# Fitting a helical minibinder to an ArsR/SmtB transcription factor

How can a small protein grip a site where greasy side chains lie beside charged ones? It must cover leucines, isoleucines and aromatic rings without stranding the neighbouring acids and bases. The target posing this problem is an ArsR/SmtB family transcription factor from an uncultured Roseobacter species, possibly one domain of it.

Target sequence: MAENDIFRALADPTRRAIFEKLAAGSMNASALRKGMEISQPAMSQHLSILRDAKLVRQERQGRFVNYEVDPEGLTLIVHWLAKYHTFWPSRIADLKVLLKEIDQ

Starting binder, 93 residues in four helices: SEVEEILSLLRKTRDSVRRKLREAEAEGAPPDVIQLLTDKIDLLEVMIDTSERHAHNPELVRKAVAFVIGARRLGFSYAALGLLARRAFKELQ

Modelled complex:
């Protein structure tokens, strides 16, 4: 249920990019659109989907609306990933692949 | 042991990336390069800390490593991985 909402919300690369920007710090919709080639209505729809999935939340700052990662959304992502990765054996070889990427 | 092998690999990589950060700082690298290296070190330090605290429970260490590997395969940045890993490893207790 909530797991399906998270999967669907994060299946879109644009929504993943929005989430990544917000992970670095809260910002308003105009700031999010910088460097992205999407319209204001499209950004609004993406944010609505992320908010409905509990991955982001909005916070009013005076007359401006900022978005931030929802702490409960982080928990939901963690649980979702843990469920889907329990059947993938964690191996030293897979760790070495990741570490080689990191050390580039 | 498996946990000691994981820790050895993590520490070796952290030390290598720390050296790259020092070199980048000395060369006046752009802020985004400095930030990327910093994010990588932060992730490695989270993984090392978790593995050290749970060294007596290899299954938990494997689970934590698998979580990071899986999240990276989904395309999350190193900055986001650090955030996710901190939350995940808090929840593992």
């Amino acid at each position: 249920m909530a797991e399906n909402d998270i999967f669907r919300a994060l299946a879109d690369p644009t929504r993943r990019a929005i989430f990544e920007k917000l992970a670095a710090g809260s910002m308003n919709a105009s700031a999010l659109r910088k460097g992205m080639e999407i319209s204001q209505p499209a950004m609004s729809q993406h944010l609505s989907i992320l908010r409905d999935a509990k991955l982001v939340r909005q916070e009013r700052q005076g007359r401006f609306v900022n978005y931030e990662v929802d702490p409960e959304g982080l928990t939901l992502i963690v649980h979702w990933l843990a469920k889907y990765h329990t059947f993938w054996p964690s191996r030293i070889a897979d760790l070495k692949v990741l570490l080689k990427e990191i050390d580039q | 042991s498996e946990v000691e092998e994981i820790l050895s690999l993590l520490r070796k990589t952290r030390d290598s990336v720390r050296r790259k950060l020092r070199e980048a700082e000395a060369e006046g690298a752009p802020p985004d390069v400095i930030q990327l290296l910093t994010d990588k070190i932060d992730l490695l330090e989270v993984m090392i800390d978790t593995s050290e605290r749970h060294a007596h429970n290899p299954e938990l260490v494997r689970k934590a490593v698998a979580f990071v590997i899986g999240a990276r395969r989904l395309g999350f940045s190193y900055a986001a991985l650090g955030l996710l890993a901190r939350r995940a490893f808090k929840e593992l207790q």

All structures and binding changes here are computed, and none is confirmed by measurement. Each step edits the binder and compares it with the reference, the best design so far.

## Step 1

True or false: with L43R/I69T, the binder is predicted to bind less well than the reference.

Prediction: True, by a wide margin. No reliable complex emerges. In the reference, binder Ile69 in helix 3 rests against target Asp94 and Leu95, while binder Leu43 in helix 2 grazes target Ile102. Making these positions polar may weaken a greasy seam.

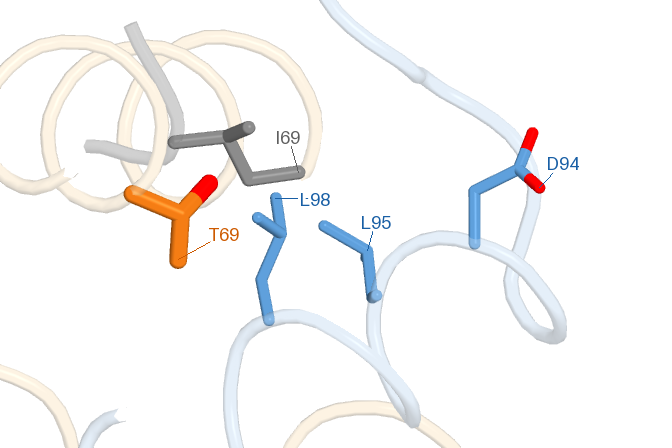
I69T near target Asp94, Leu95 and Leu98, with the old side chain gray, the new one orange and target residues blue. These views use one predicted model apiece and draw its polar contacts as dashes; the text follows the consensus of the predictions, so the two can differ.

## Step 2

True or false: the L44E/V68I/S77V variant is modelled to bind less tightly than the reference.

Prediction: True, far less tightly. The model finds no convincing arrangement. Binder Leu44, which covers target Ile102, becomes charged, and valine cannot supply the side-chain hydrogen bond from loop residue Ser77 to target Glu20. Either could matter more than enlarging binder Val68 beside target Leu98.

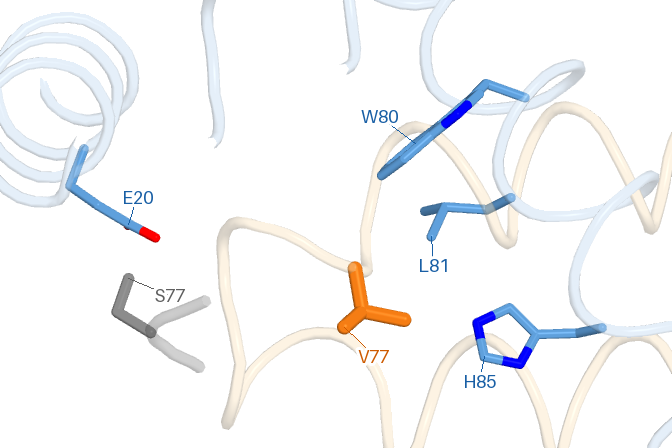
S77V, laid onto the earlier pose, with target Glu20, Trp80, Leu81 and His85.

## Step 3

Which direction does predicted binding move with R73F/L83V/L84P?

Prediction: Downward. Binder position 73 loses its salt bridge to target Asp94, and position 83 leaves target Ala23. Binder Pro84 still brushes target Leu74, but proline may distort helix 4.

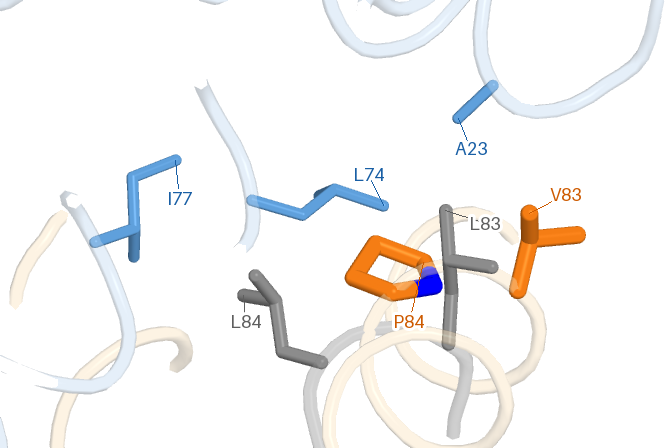
L84P and L83V beside target Ala23, Leu74 and Ile77.

## Step 4

True or false: V33T/A66G/G70F/R72Y leaves the binder with weaker predicted binding.

Prediction: False; it binds better. Where glycine made no lasting contact, binder Phe70 in helix 3 nestles among target Leu81, Tyr84, His85 and Trp88. Binder Tyr72 stays against target Leu98 and replaces a salt bridge to Glu101 with a hydrogen bond. Binder Thr33 and Gly66 make little or no contact. Filling the aromatic patch plausibly helps, though no edit is tested alone. All four carry forward into the new reference.

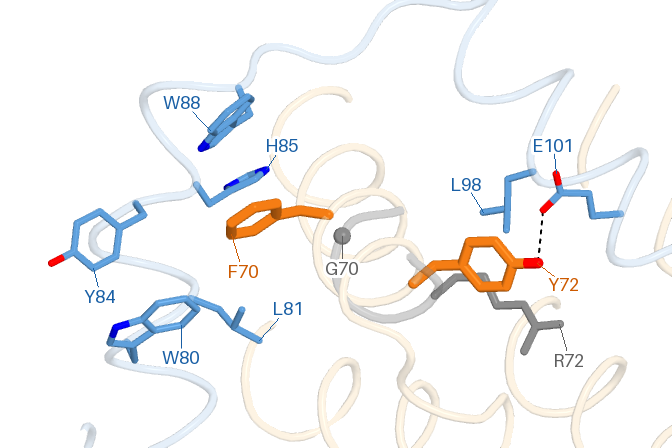
R72Y and G70F with target Leu81, Tyr84, His85, Trp88, Leu98 and Glu101.

## Step 5

True or false: the F67Y/R87F variant is expected to bind less tightly than the reference.

Prediction: True. Binder Arg87 in helix 4 spans target Pro71, Leu74, Thr75 and Val78, hydrogen-bonding to Thr75. Phenylalanine retains only Leu74. That loss may outweigh binder Tyr67 adding target Val78 to its Leu81 contact.

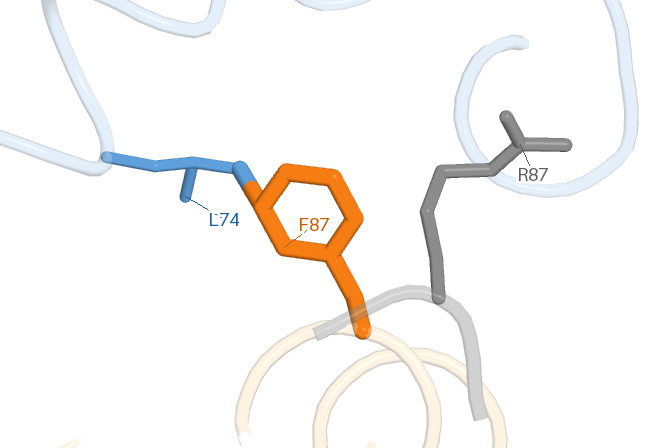
R87F beside target Leu74, with the old binder laid onto the new pose.

## Step 6

Where does computed binding go with S16H/K20R/L43M/L84A?

Prediction: Sharply downward. Binder His16 and Arg20 in helix 1 preserve the polar links to target Asp103, and binder Met43 meets target Ile102. However, binder Ala84 gives up leucine's hold on target Leu74, Ile77 and Val78, possibly leaving a cavity. Binder Leu44 also slips off target Ile102.

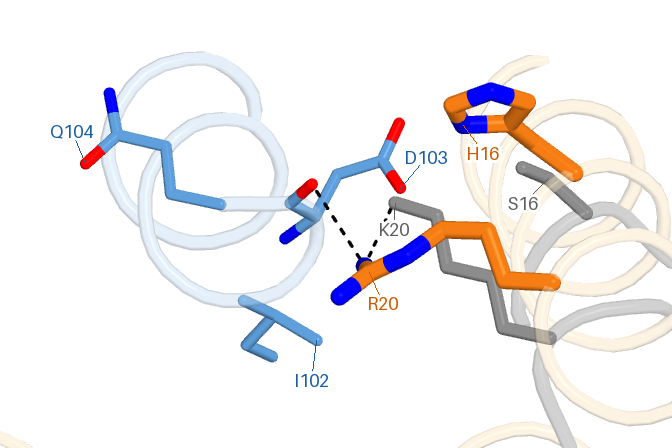
K20R and S16H near target Ile102, Asp103 and Gln104.

## Step 7

True or false: with G66L/Y72D/A80Y, the binder no longer matches the reference in predicted binding.

Prediction: True, it binds less well. Binder Asp72 puts a negative charge beside target Glu101, where tyrosine made a hydrogen bond. Repulsion may outweigh the gains of binder Leu66 against target Ser90 and Arg91, and binder Tyr80 against target Phe19 and Leu74.

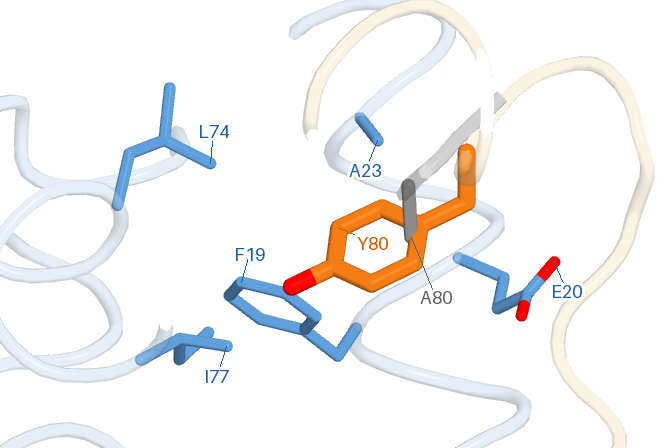
A80Y among target Phe19, Glu20, Ala23, Leu74 and Ile77.

## Step 8

True or false: the L44I/F76L/L84F variant has a looser modelled grip than the reference.

Prediction: True. Binder Ile44 keeps target Ile102, but loop residue Leu76 loses the ring's contact with target Phe19. Binder Phe84 reaches Phe19 while letting go of target Val78, suggesting that shape matters here as well as greasiness.

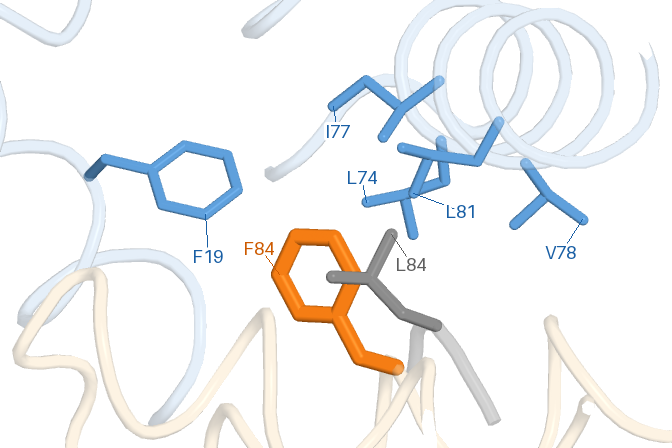
L84F among target Phe19, Leu74, Ile77, Val78 and Leu81.

## Step 9

Which direction does predicted binding move with E5D/F76L/L83V?

Prediction: Nowhere; it stays about flat. Binder Asp5 retreats from target Ile92, binder Leu76 leaves target Phe19, and binder Val83 keeps target Leu74 but loses Ala23 and Val69. New contacts elsewhere, with target Ile92 and Pro89, may compensate. The reference stays.

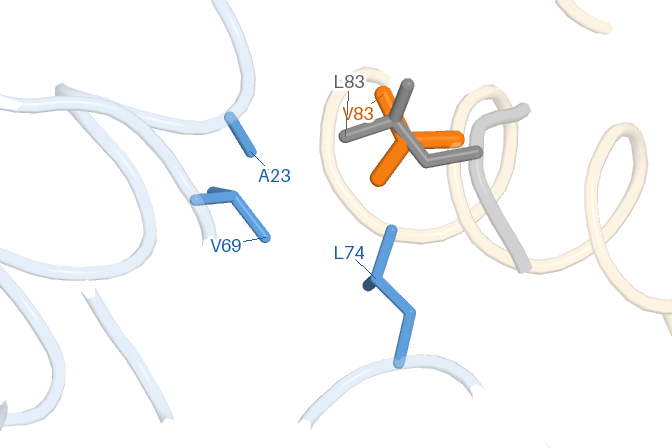
L83V beside target Ala23, Val69 and Leu74.

## Step 10

True or false: T50E/F70K/A80M makes the binder hold less well in the model.

Prediction: False; it binds about as well. Binder Lys70 keeps target His85 and Trp88 but loses Leu81 and Tyr84. Binder Met80 presses more fully against target Phe19 and Ala23, perhaps offsetting this, while position 50 remains outside the interface. The edits are not kept.

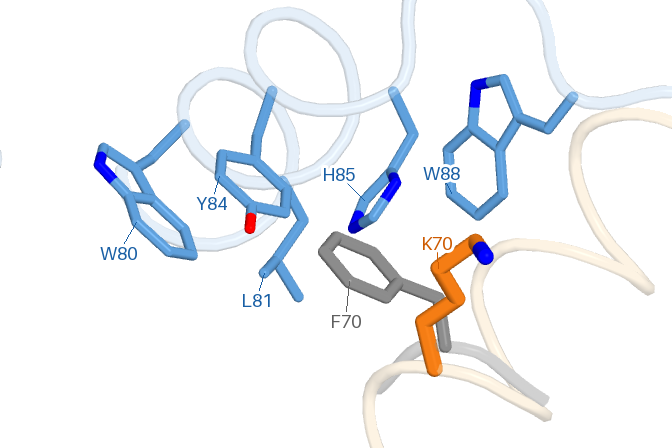
F70K among target Trp80, Leu81, Tyr84, His85 and Trp88.

## Step 11

True or false: the F70Q/L84I/R87P variant is predicted to bind less tightly than the reference.

Prediction: True. Binder Gln70 retains only target Trp88, and binder Ile84 only target Val78. Binder Pro87 forfeits the hydrogen bond to target Thr75 and may bend helix 4. Any of these could contribute.

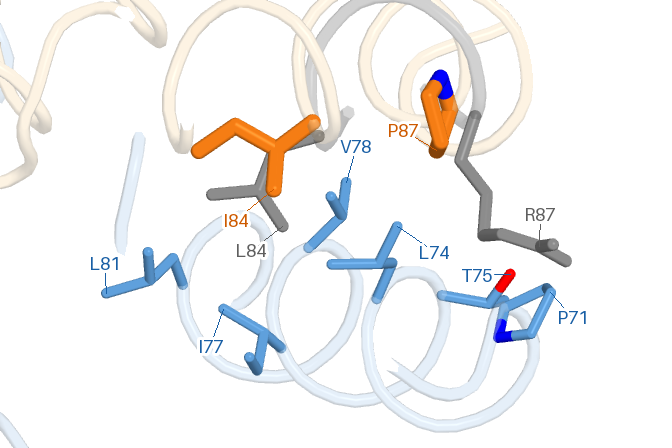
R87P and L84I near target Pro71, Leu74, Thr75, Ile77 and Val78.

## Step 12

Which way does expected binding go with G66K/F70Y/F76L/L83D?

Prediction: Downward. The binder shifts, its Tyr70 now meeting target Glu3, Ile77 and Leu81 and leaving the aromatic patch. Binder Lys66 approaches the like-charged target Arg91, and binder Asp83 loses target Val69 and Leu74. Binder Leu76 touches target Phe19 and Glu20. The new charges seem poorly placed.

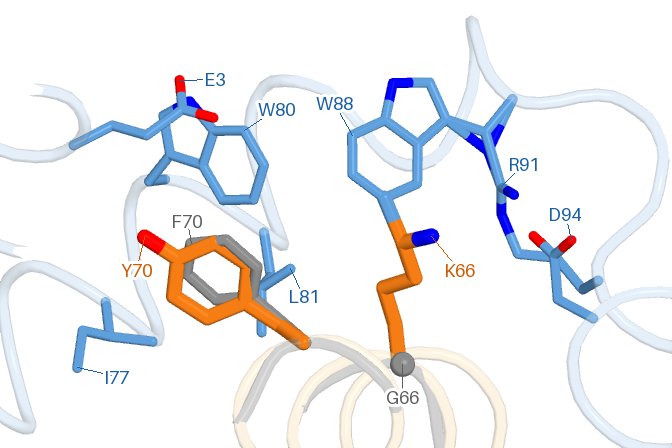
F70Y and G66K with target Glu3, Ile77, Leu81, Trp88 and Arg91, the old binder laid onto the new pose.

## Step 13

True or false: with D39A/L81A/R87E, computed binding falls short of the reference.

Prediction: False; it binds better. Despite reversing the charge, binder Glu87 still lies along target Leu74, Thr75 and Val78 and hydrogen-bonds to Thr75. Binder positions 39 and 81 have no stable target contact before or after, and binder Arg73 switches from target Asp94 to Glu101. The contacts do not clearly explain the gain. This variant becomes the reference.

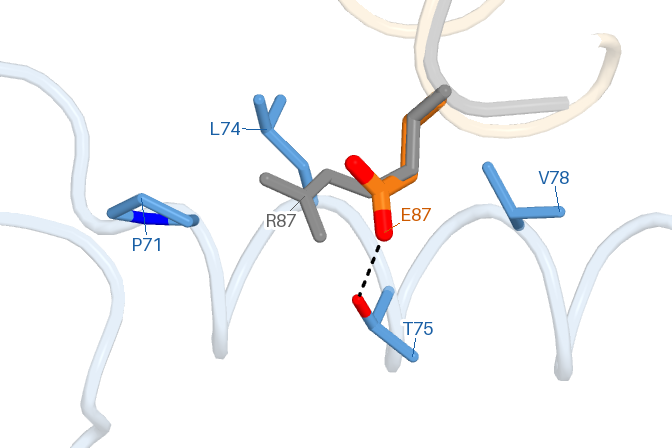
R87E beside target Pro71, Leu74, Thr75 and Val78.

## Step 14

True or false: the F76M/Y78Q variant is modelled to bind less tightly than the reference.

Prediction: True, much less tightly. Binder Met76 loses the ring's contact with target Ile77, and binder Gln78 in helix 4 leaves target Ile102. The backbone hydrogen bond from binder Gly75 to target Arg16 also disappears. The rings may together brace this loop region.

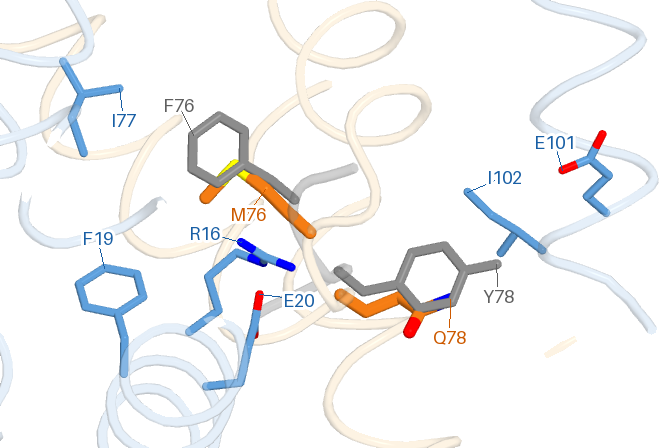
F76M and Y78Q with target Arg16, Glu20, Ile77 and Ile102.

## Step 15

Which direction does predicted binding move with E2A/E59Q/F67W/A88R?

Prediction: Downward. Binder Trp67 keeps target Leu81 and trades Phe87 for Val78 and His85, while binder Arg88 stays against target Val78. Binder positions 2 and 59 offer little contact either way. Binder Tyr72 loses its hydrogen bond to target Glu101, perhaps because the bulkier residues disturb the fit.

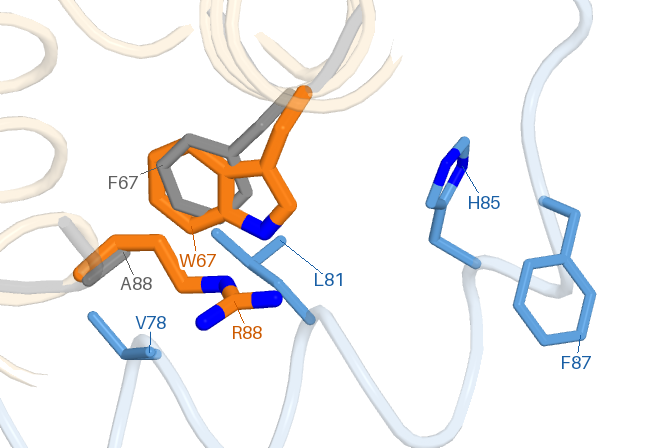
F67W and A88R near target Val78, Leu81, His85 and Phe87.

## Step 16

True or false: F67I/A79Q weakens predicted binding relative to the reference.

Prediction: False; it binds about as well. Binder Ile67 keeps target Leu81, exchanging Phe87 for Ala82, and binder Gln79 meets target Ala23 and Ala24 as alanine did. Similar coverage may explain the tie. The reference is unchanged.

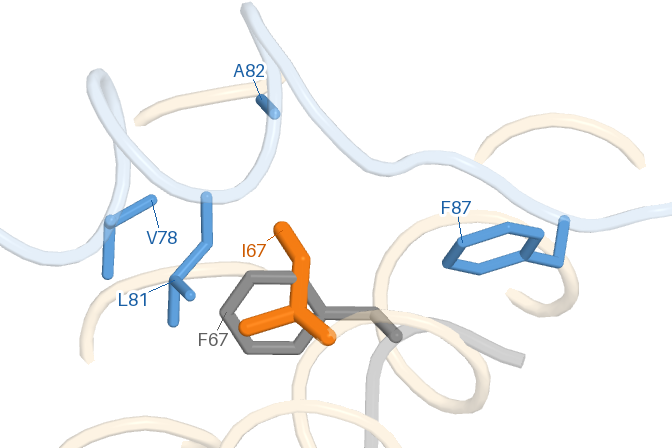
F67I beside target Val78, Leu81, Ala82 and Phe87.

## Step 17

True or false: the E5Y/Q35I variant is expected to bind less tightly than the reference.

Prediction: False; it binds far more tightly. Binder Tyr5 in helix 1 keeps glutamate's contact with target Ile92 and also lies against Lys96, hydrogen-bonding to it. Binder Ile35 loosens a contact with target Ala24, while helix 3 gains contacts with target Trp88 and Pro89. Tyrosine's ring and hydroxyl offer a plausible explanation, though the edits are not separated. Both are kept.

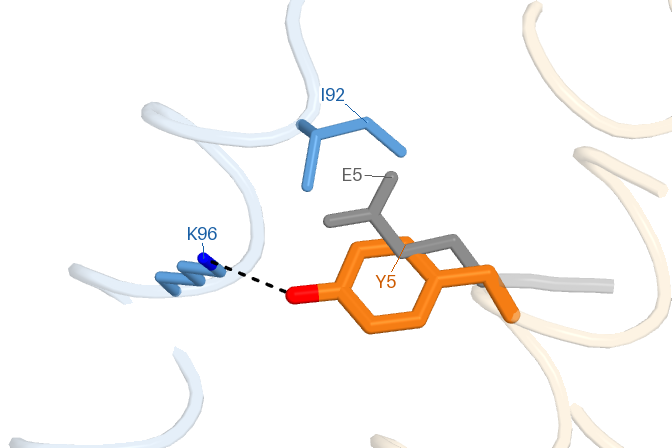
E5Y beside target Ile92 and Lys96.

## What does this target want from a binder?

The best design combines steps 4, 13 and 17. It is predicted to bind far better than the start, with a confidently modelled interface.

Final binder: SEVEYILSLLRKTRDSVRRKLREAEAEGAPPDTIILLTAKIDLLEVMIDTSERHAHNPELVRKAVGFVIFAYRLGFSYAAAGLLAREAFKELQ

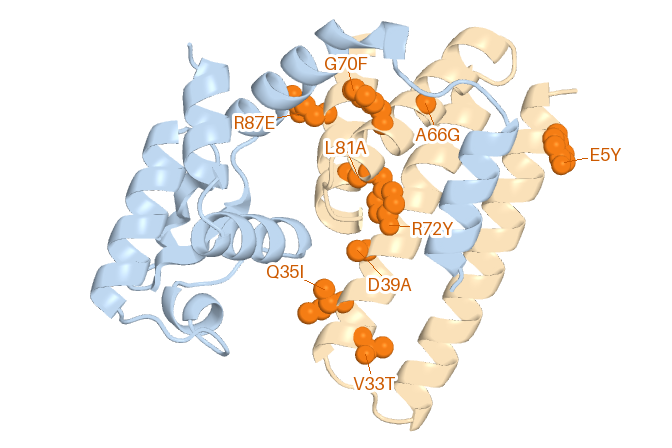
The final complex, with the target pale blue, the binder pale orange and side chains that differ from the start as orange spheres.

The predictions favor hydrophobic coverage of the target's Ile92 to Ile102 stretch, supplied by binder Ile6, Leu10, Leu44, Val65, Ile69 and Tyr78. They favor binder Phe70 against target Leu81, Tyr84 and Trp88, although lysine is tolerated alongside other edits. Binder Leu84 suits target Leu74, Ile77 and Val78; every variant replacing it fares worse.

Around these patches, the favored side chains offer hydrogen bonds or opposite charges. Binder Tyr5 pairs with target Lys96, Ser16 and Lys20 with target Asp103, Tyr72 with target Glu101, and Ser77 with target Glu20. Binder position 87 appears to want a long polar side chain, of either charge, that reaches target Thr75.

The predictions argue against charges on greasy patches, like charges near target Glu101 or Arg91, proline in helix 4, and removing the rings at binder positions 76 and 78 together. Because every step combines edits, each single-position preference remains an inference.